Swapping residues in an antibody Fv against a DUF7662 protein

The target is a DUF7662 domain-containing protein from Hyphomicrobiales, or possibly one domain of it: MATYEMLTHYLAGRRENELILSLDKIEEIIGSPLPVTARKRPQYWANVVKDEQRSPPNRAARKAGYQAFLIPSLQQVRFLKSQN

The starting design is an antibody Fv, numbered sequentially along each chain: VH: EVQLQESGPSLVKPSQTLSLTCSVTGDSVTNHDWSWIRKFPGNKLEYMGYISSSGKTNYHPSLKSRISITRDTSKNQYYLQLNSVTTEDTATYYCASINGDVWGAGTTVTVSS VL: DIVLTQSPATLSVTPGDSVSLSCRASQSVDSLLHWYQQKSHESPRLLIKYANILQSGIPSRFSGSGSGTDFTLSINSVETEDFGMYFCQQIMELPLTFGGGTKLEIK

The two are predicted to dock like this:
Amino acid sequence: MATYEMLTHYLAGRRENELILSLDKIEEIIGSPLPVTARKRPQYWANVVKDEQRSPPNRAARKAGYQAFLIPSLQQVRFLKSQN
Amino acid sequence: EVQLQESGPSLVKPSQTLSLTCSVTGDSVTNHDWSWIRKFPGNKLEYMGYISSSGKTNYHPSLKSRISITRDTSKNQYYLQLNSVTTEDTATYYCASINGDVWGAGTTVTVSS
Amino acid sequence: DIVLTQSPATLSVTPGDSVSLSCRASQSVDSLLHWYQQKSHESPRLLIKYANILQSGIPSRFSGSGSGTDFTLSINSVETEDFGMYFCQQIMELPLTFGGGTKLEIK
């Protein structure tokens, strides 16, 4: 399985409307370190531009039905269930 | 339900170390991220720093040389240590969850000779 | 550091009035802004997180709006228990910072 598919599987097993994970916990889930951009740039997680500019973690969260929002100060990501 | 309570001295002399304890009930201290916040006379709030569930710390840059936040899992507590205090450290000190939804009652510490 | 400027410093109102409290950031904090209430002799109480998410147990007369640099806490029909201090907090960037507060007091 690709590393980011492990994030998708983790999130798909959750029922919470809101889930907050530390970046360290996300690295545990995917089995590899996150790039510096993932720790510093909100757009790496919550891309508001065209789909082709989305990062692998953004796509992985969206596959599981979550929007993702980086909290850089706390090194956390907020996952919210998408409203389809 | 998670509850927090600060304890420690109400009076500390200048140049000494201020040590405060936050007792956590209702959940394990390792399951959340915890912070220390203080309110100065005049209602100014300052975020002092935090300790994550994995034990990583982050401190306000102005305090970094003299602050330490630690925890003790066996006692279900986390701690503030602030070295070399001055009268400017007189404040009400709060422990709180990092997201701000749970706060202790606060403890007033006066730094005076 | 991100400076949060709250205005007005003091707001005197009669119960039943509707009010808006301002918080302005020195640079964008996106929606990473929280609002707290602190009454005399109490600890702060989280009202709104992420600019507009009303917290459980907080009356629906409270609401938040804004993003980027300009944020508003609104209280529709102020009640006597609402008097006290209101603080905004940004969590976008370290160090985490609070605004200077707005005192809501009875006229």

Light Leu32, Tyr50 and Ile91 gather around target Ile71, while heavy Tyr50 and Ile98 rest against target Leu74. Polar contacts flank this hydrophobic center: heavy Asp33 hydrogen-bonds to target Gln76, and heavy Lys56 and light Lys49 form salt bridges with target Asp24 and Glu18, respectively.

All structures and outcomes here come from computational prediction, judged at the interface, and none is measured. Each mutant is built on the baseline, the best design so far, and compared with it. Binder residues are marked heavy or light; unmarked residues are the target's.

1. Heavy S54G (CDR-H2) and light L96G (CDR-L3) remove side chains that graze Asp24 and the Ser73–Leu74 pair, respectively. The mutant underperforms in silico and is dropped. It has no reliable pose to inspect. Glycine leaves empty space and loosens the backbone, which could matter at either site.

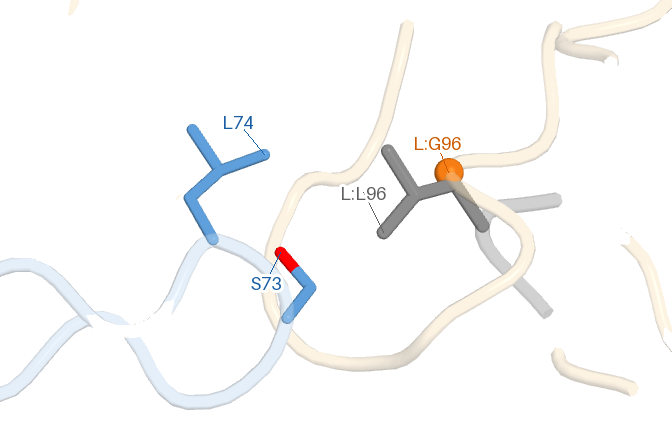
Light L96G near Ser73 and Leu74, with the old side chain gray, the new one orange and target residues blue, as in all close-ups. Throughout, dashed lines are the polar contacts of just the one model drawn; the description keeps to bonds found in a majority of the models.

2. Heavy Y50F and K56R (CDR-H2) accompany light I91F (CDR-L3). The original residues contact Leu74, Asp24 and Ile71, respectively. The mutant is about level by the score, so the baseline stays. Heavy Phe50 only brushes the target, heavy Arg56 keeps the salt bridge but approaches the like-charged Arg39, and light Phe91 preserves its predecessor's contacts. These swaps may be individually neutral or may offset one another.

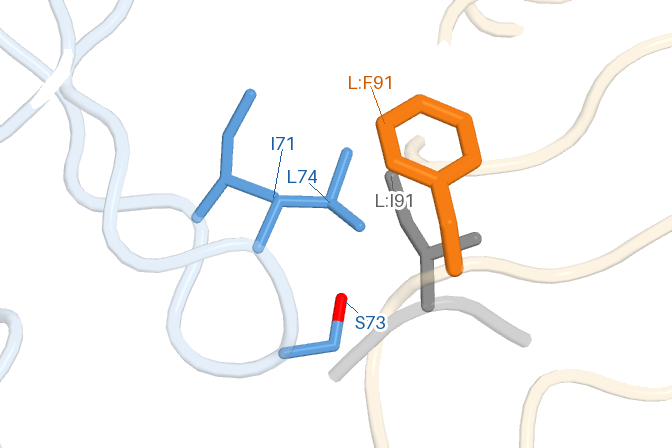
Light I91F beside Ile71, Ser73 and Leu74.

3. Light D30F replaces a CDR-L1 aspartate that has no lasting target contact. This swap is predicted to boost binding and enters the baseline. Light Phe30 lies against Pro42 and Gln43 on a target helix. Light Met92 gains contact with Pro42 and a backbone hydrogen bond to Ser73, although light Lys49 loses its salt bridge. Aromatic rings pack well against proline, which probably explains the gain.

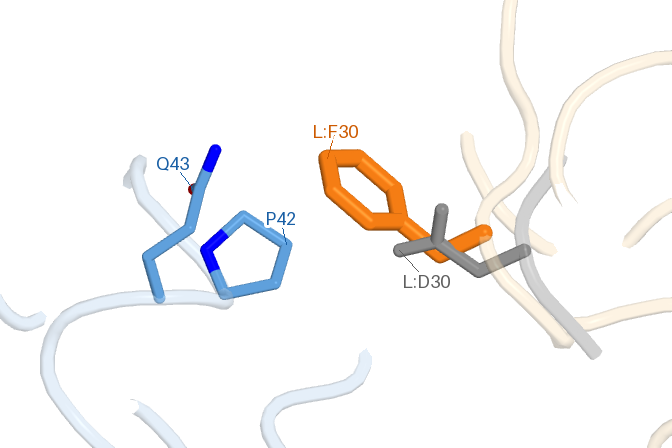
Light D30F with Pro42 and Gln43.

4. Light Y50E changes the CDR-L2 tyrosine that leans on Ile71 and Arg78. The mutant is far inferior by the score and is discarded. No dependable pose emerges. Glutamate could in principle pair with Arg78, but it lacks the ring's broad packing surface and might be repelled by Glu18.

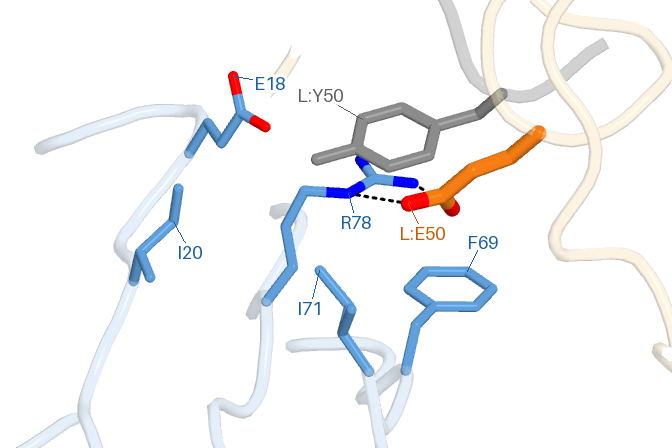
Light Y50E amid Glu18, Ile20, Phe69, Ile71 and Arg78.

5. Light F30R replaces the ring on Pro42 and Gln43, and light E93Q alters a CDR-L3 residue that skims Ser73. The pair is predicted to impair binding and is not kept. Light Arg30 only grazes Pro42 and Leu70, while light Gln93 remains peripheral. Light Met92 loses its packing on Pro42 and Pro72, and heavy Asp33 its hydrogen bond. New heavy-chain hydrogen bonds to Ser73 and Asp24 apparently cannot make up for these losses.

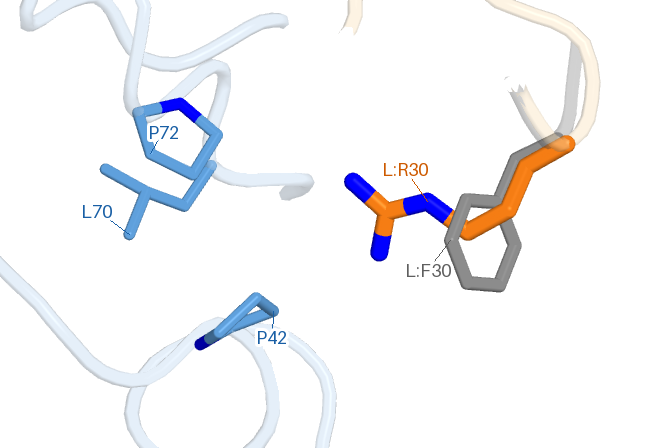
Light F30R near Pro42, Leu70 and Pro72, with the old binder overlaid on the new pose.

6. Heavy I98Y puts an aromatic ring where a CDR-H3 isoleucine meets Leu74. The mutant underperforms badly in silico, leaving the baseline unchanged. Its pose is too uncertain to show why, but tyrosine may simply be too bulky here.

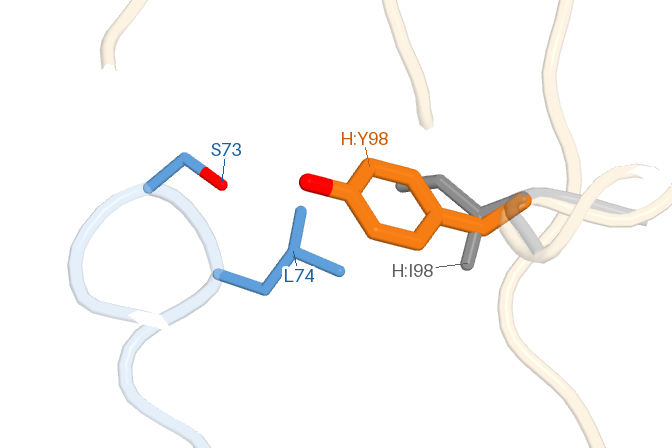
Heavy I98Y near Ser73 and Leu74, with the mutant overlaid on the baseline's pose.

7. Light L96F enlarges a CDR-L3 residue that only just reaches Ser73. The mutant outperforms the baseline in silico and replaces it. Light Phe96 packs against Ile71 and Leu74, plausibly filling space that leucine leaves open. The pose shifts: light Ile91 and Met92 lose their backbone hydrogen bonds to Ser73, while Glu18 gains a salt bridge from light Lys49 and a hydrogen bond from light Tyr50. Heavy Asp101 also comes close to Glu18, bringing like charges together.

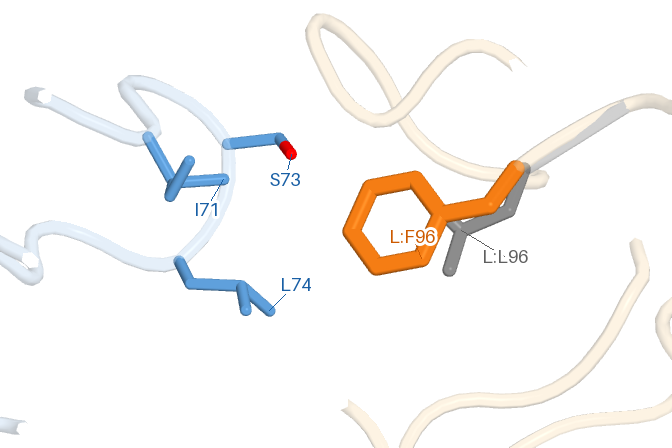
Light L96F with Ile71, Ser73 and Leu74, the old binder overlaid on the new pose.

8. Light F30T and I91M change residues resting on Pro42 and Gln43 and on Ile71, respectively. Together they are predicted to diminish binding, and neither is retained. Light Thr30 keeps only Pro42, light Met91 scarcely reaches Ile71, and light Leu32 loses Ile71. Packing thins at both sites, so either swap could be responsible.

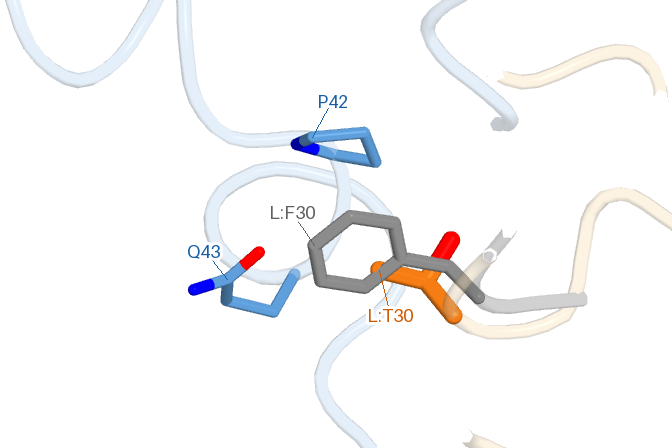
Light F30T beside Pro42 and Gln43.

9. Heavy N99S and D101L (CDR-H3) come with light F30M. Heavy Asn99 hydrogen-bonds to Glu18, heavy Asp101 sits near that same acid, and light Phe30 covers Pro42 and Gln43. By the score this mutant is much inferior, and it is set aside. Without a trustworthy pose, the cause is unclear. Any relief of charge repulsion may be outweighed by losing the ring or disturbing CDR-H3.

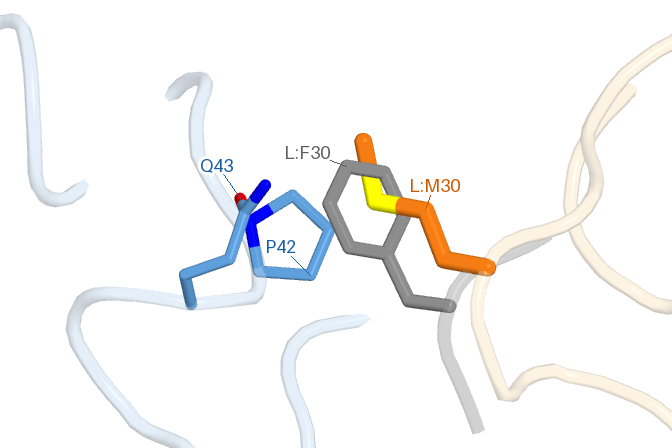
Light F30M near Pro42 and Gln43.

10. Light F30D and F96L restore the starting residues in place of the rings on Pro42 and Gln43 and on Ile71 and Leu74. Light S31T changes a CDR-L1 residue with no stable contact. The combination is predicted to impair binding severely, so the baseline holds. The pose moves, and light Tyr50 trades Glu18 and Phe69 for Ile71. Light Asp30 has no steady partner, light Leu96 brushes Ser73 and Leu74, and light Thr31 grazes Arg78. Since each phenylalanine helps when introduced alone, their removal is the likely cause.

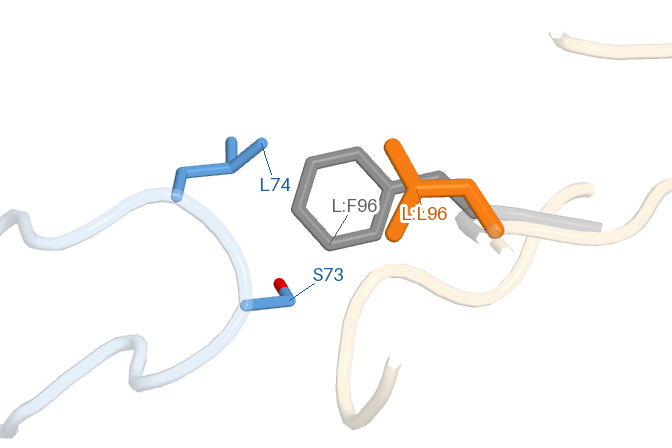
Light F96L near Ser73 and Leu74, with the old binder overlaid on the new pose.

11. Light I53H alters a CDR-L2 residue lying on the strand residues Phe69 and Leu80. Predicted binding is essentially unchanged, and isoleucine stays. Light His53 keeps both contacts and adds a hydrogen bond to Gln67. Such a bond may bring little when both partners could otherwise bond to water.

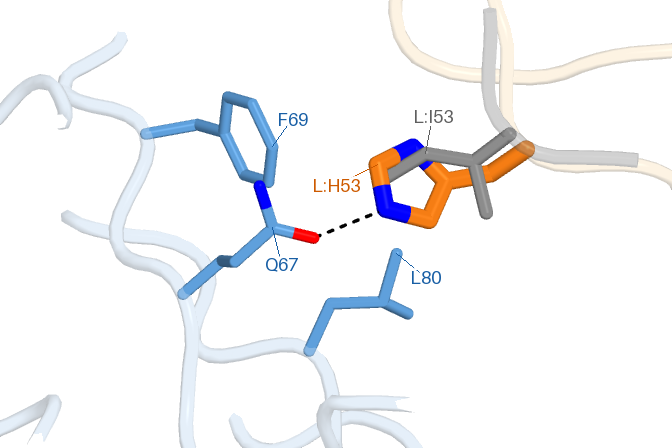
Light I53H with Gln67, Phe69 and Leu80.

12. Heavy Y50Q replaces a ring on Leu74, and heavy N99T replaces the asparagine hydrogen-bonded to Glu18. The mutant is superior by the score and becomes the baseline. Heavy Gln50 still meets Leu74, and heavy Thr99 now packs against Glu18. Heavy Asp33 loses its bond to Gln76, and light Tyr50 its contact with Arg78. These contacts do not explain the gain, and neither swap can be credited alone.

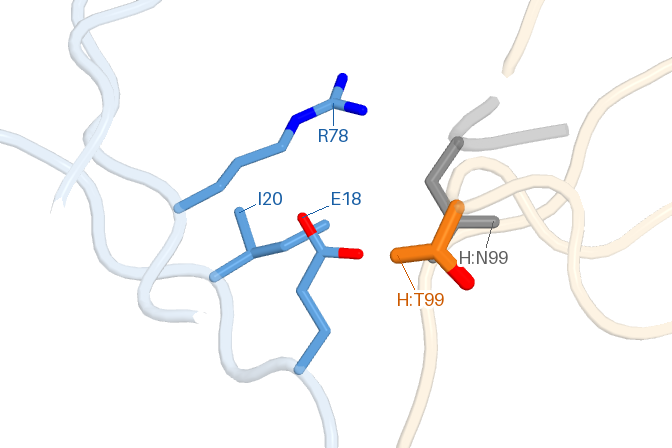
Heavy N99T near Glu18, Ile20 and Arg78.

13. Heavy Q50Y and T99N reverse those swaps at Leu74 and Glu18, while heavy S53D adds a charge at a CDR-H2 position with no regular contact. The mutant underperforms by a wide margin in silico and is rejected. The earlier hydrogen bonds to Glu18 and Gln76 return, light Tyr50 loses its packing on Glu18, and heavy Asp53 finds no partner. The reversal probably costs something, and the new charge may add to it. More hydrogen bonds need not mean a better design.

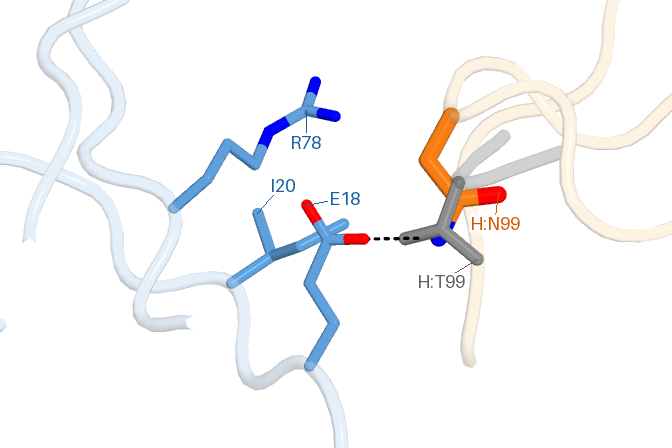
Heavy T99N near Glu18, Ile20 and Arg78.

14. Heavy I98S joins light I91L and E93S. Heavy Ile98 now only skims Ile20 and Arg78, light Ile91 packs on Ile71, and light Glu93 grazes Ser73. The trio is predicted to improve binding and is carried forward. Heavy Ser98 makes a backbone hydrogen bond to Arg78, while light Leu91 and Ser93 touch the target only lightly. Heavy Asp33 regains Gln76, heavy Thr99 reaches Ile20 and light Phe96 adds Ser73, though light Leu94 loses Leu74. A smaller residue at heavy 98 may let CDR-H3 settle closer, consistent with the tyrosine result, but this mutant does not isolate it.

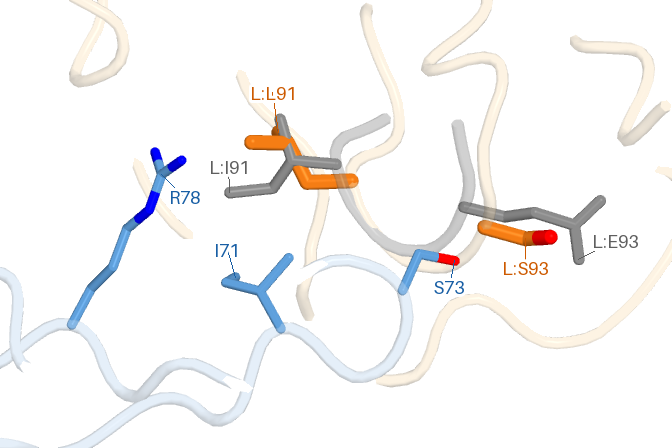
Light I91L and E93S near Ile71, Ser73 and Arg78.

15. Light Y50M replaces a tyrosine that hydrogen-bonds to Glu18 and lies against Glu18, Phe69 and Leu80. Light L94H changes a CDR-L3 leucine that holds Ser73 through packing and a backbone hydrogen bond. The swaps are predicted to diminish binding sharply, and the baseline stands. No credible pose results. Methionine supplies neither ring nor hydroxyl, echoing the glutamate swap there, although the histidine may contribute too.

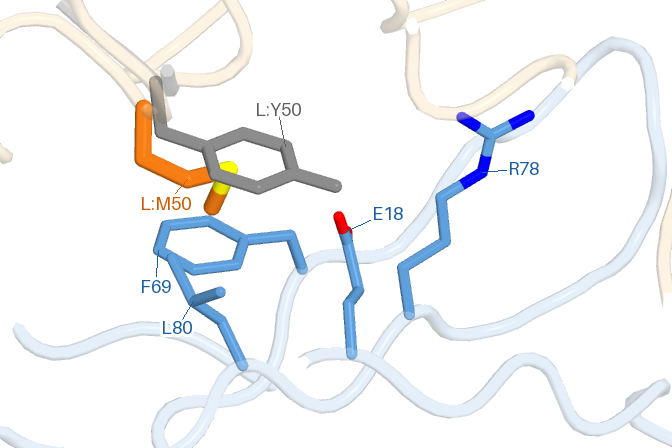
Light Y50M near Glu18, Phe69, Arg78 and Leu80, with the mutant overlaid on the baseline's pose.

The best design is mutant 14, which combines heavy Y50Q, I98S and N99T with light D30F, I91L, E93S and L96F. It far outperforms the start in silico, and its interface is predicted with confidence.

Its sequence is: VH: EVQLQESGPSLVKPSQTLSLTCSVTGDSVTNHDWSWIRKFPGNKLEYMGQISSSGKTNYHPSLKSRISITRDTSKNQYYLQLNSVTTEDTATYYCASSTGDVWGAGTTVTVSS VL: DIVLTQSPATLSVTPGDSVSLSCRASQSVFSLLHWYQQKSHESPRLLIKYANILQSGIPSRFSGSGSGTDFTLSINSVETEDFGMYFCQQLMSLPFTFGGGTKLEIK

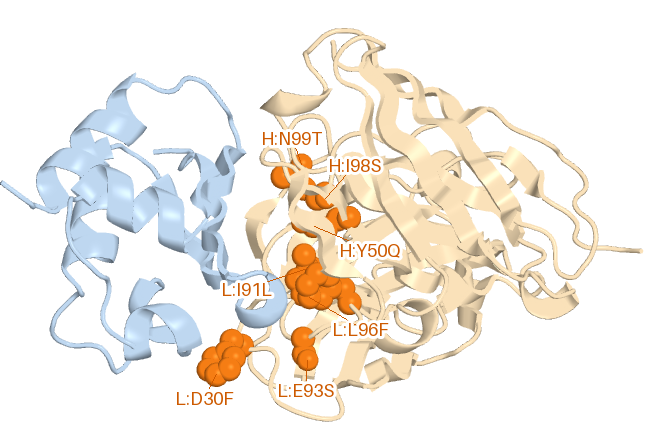
The whole final complex, with the target pale blue, the binder pale orange and side chains that differ from the start as orange spheres.

Against this target, the predictions favor aromatic side chains at three light-chain positions: phenylalanine at 30 on Pro42 and Gln43, phenylalanine at 96 on Ile71 and Leu74, and tyrosine at 50 across Glu18, Phe69 and Leu80. Light Leu32, Met92 and Leu94 add nonpolar packing, and light Lys49 complements the charge of Glu18. Light 53 accepts isoleucine or histidine.

On the heavy chain, the predictions favor Gln50 on Leu74, a small Ser98 by Arg78 and Thr99 against Glu18 and Ile20, though these are supported only in combination. Heavy Asp33 supplies a hydrogen bond to Gln76. The predictions argue against giving up any of the three light-chain rings, especially for a charged residue, against a bulky ring at heavy 98, and against adding hydrogen bonds at the expense of packing.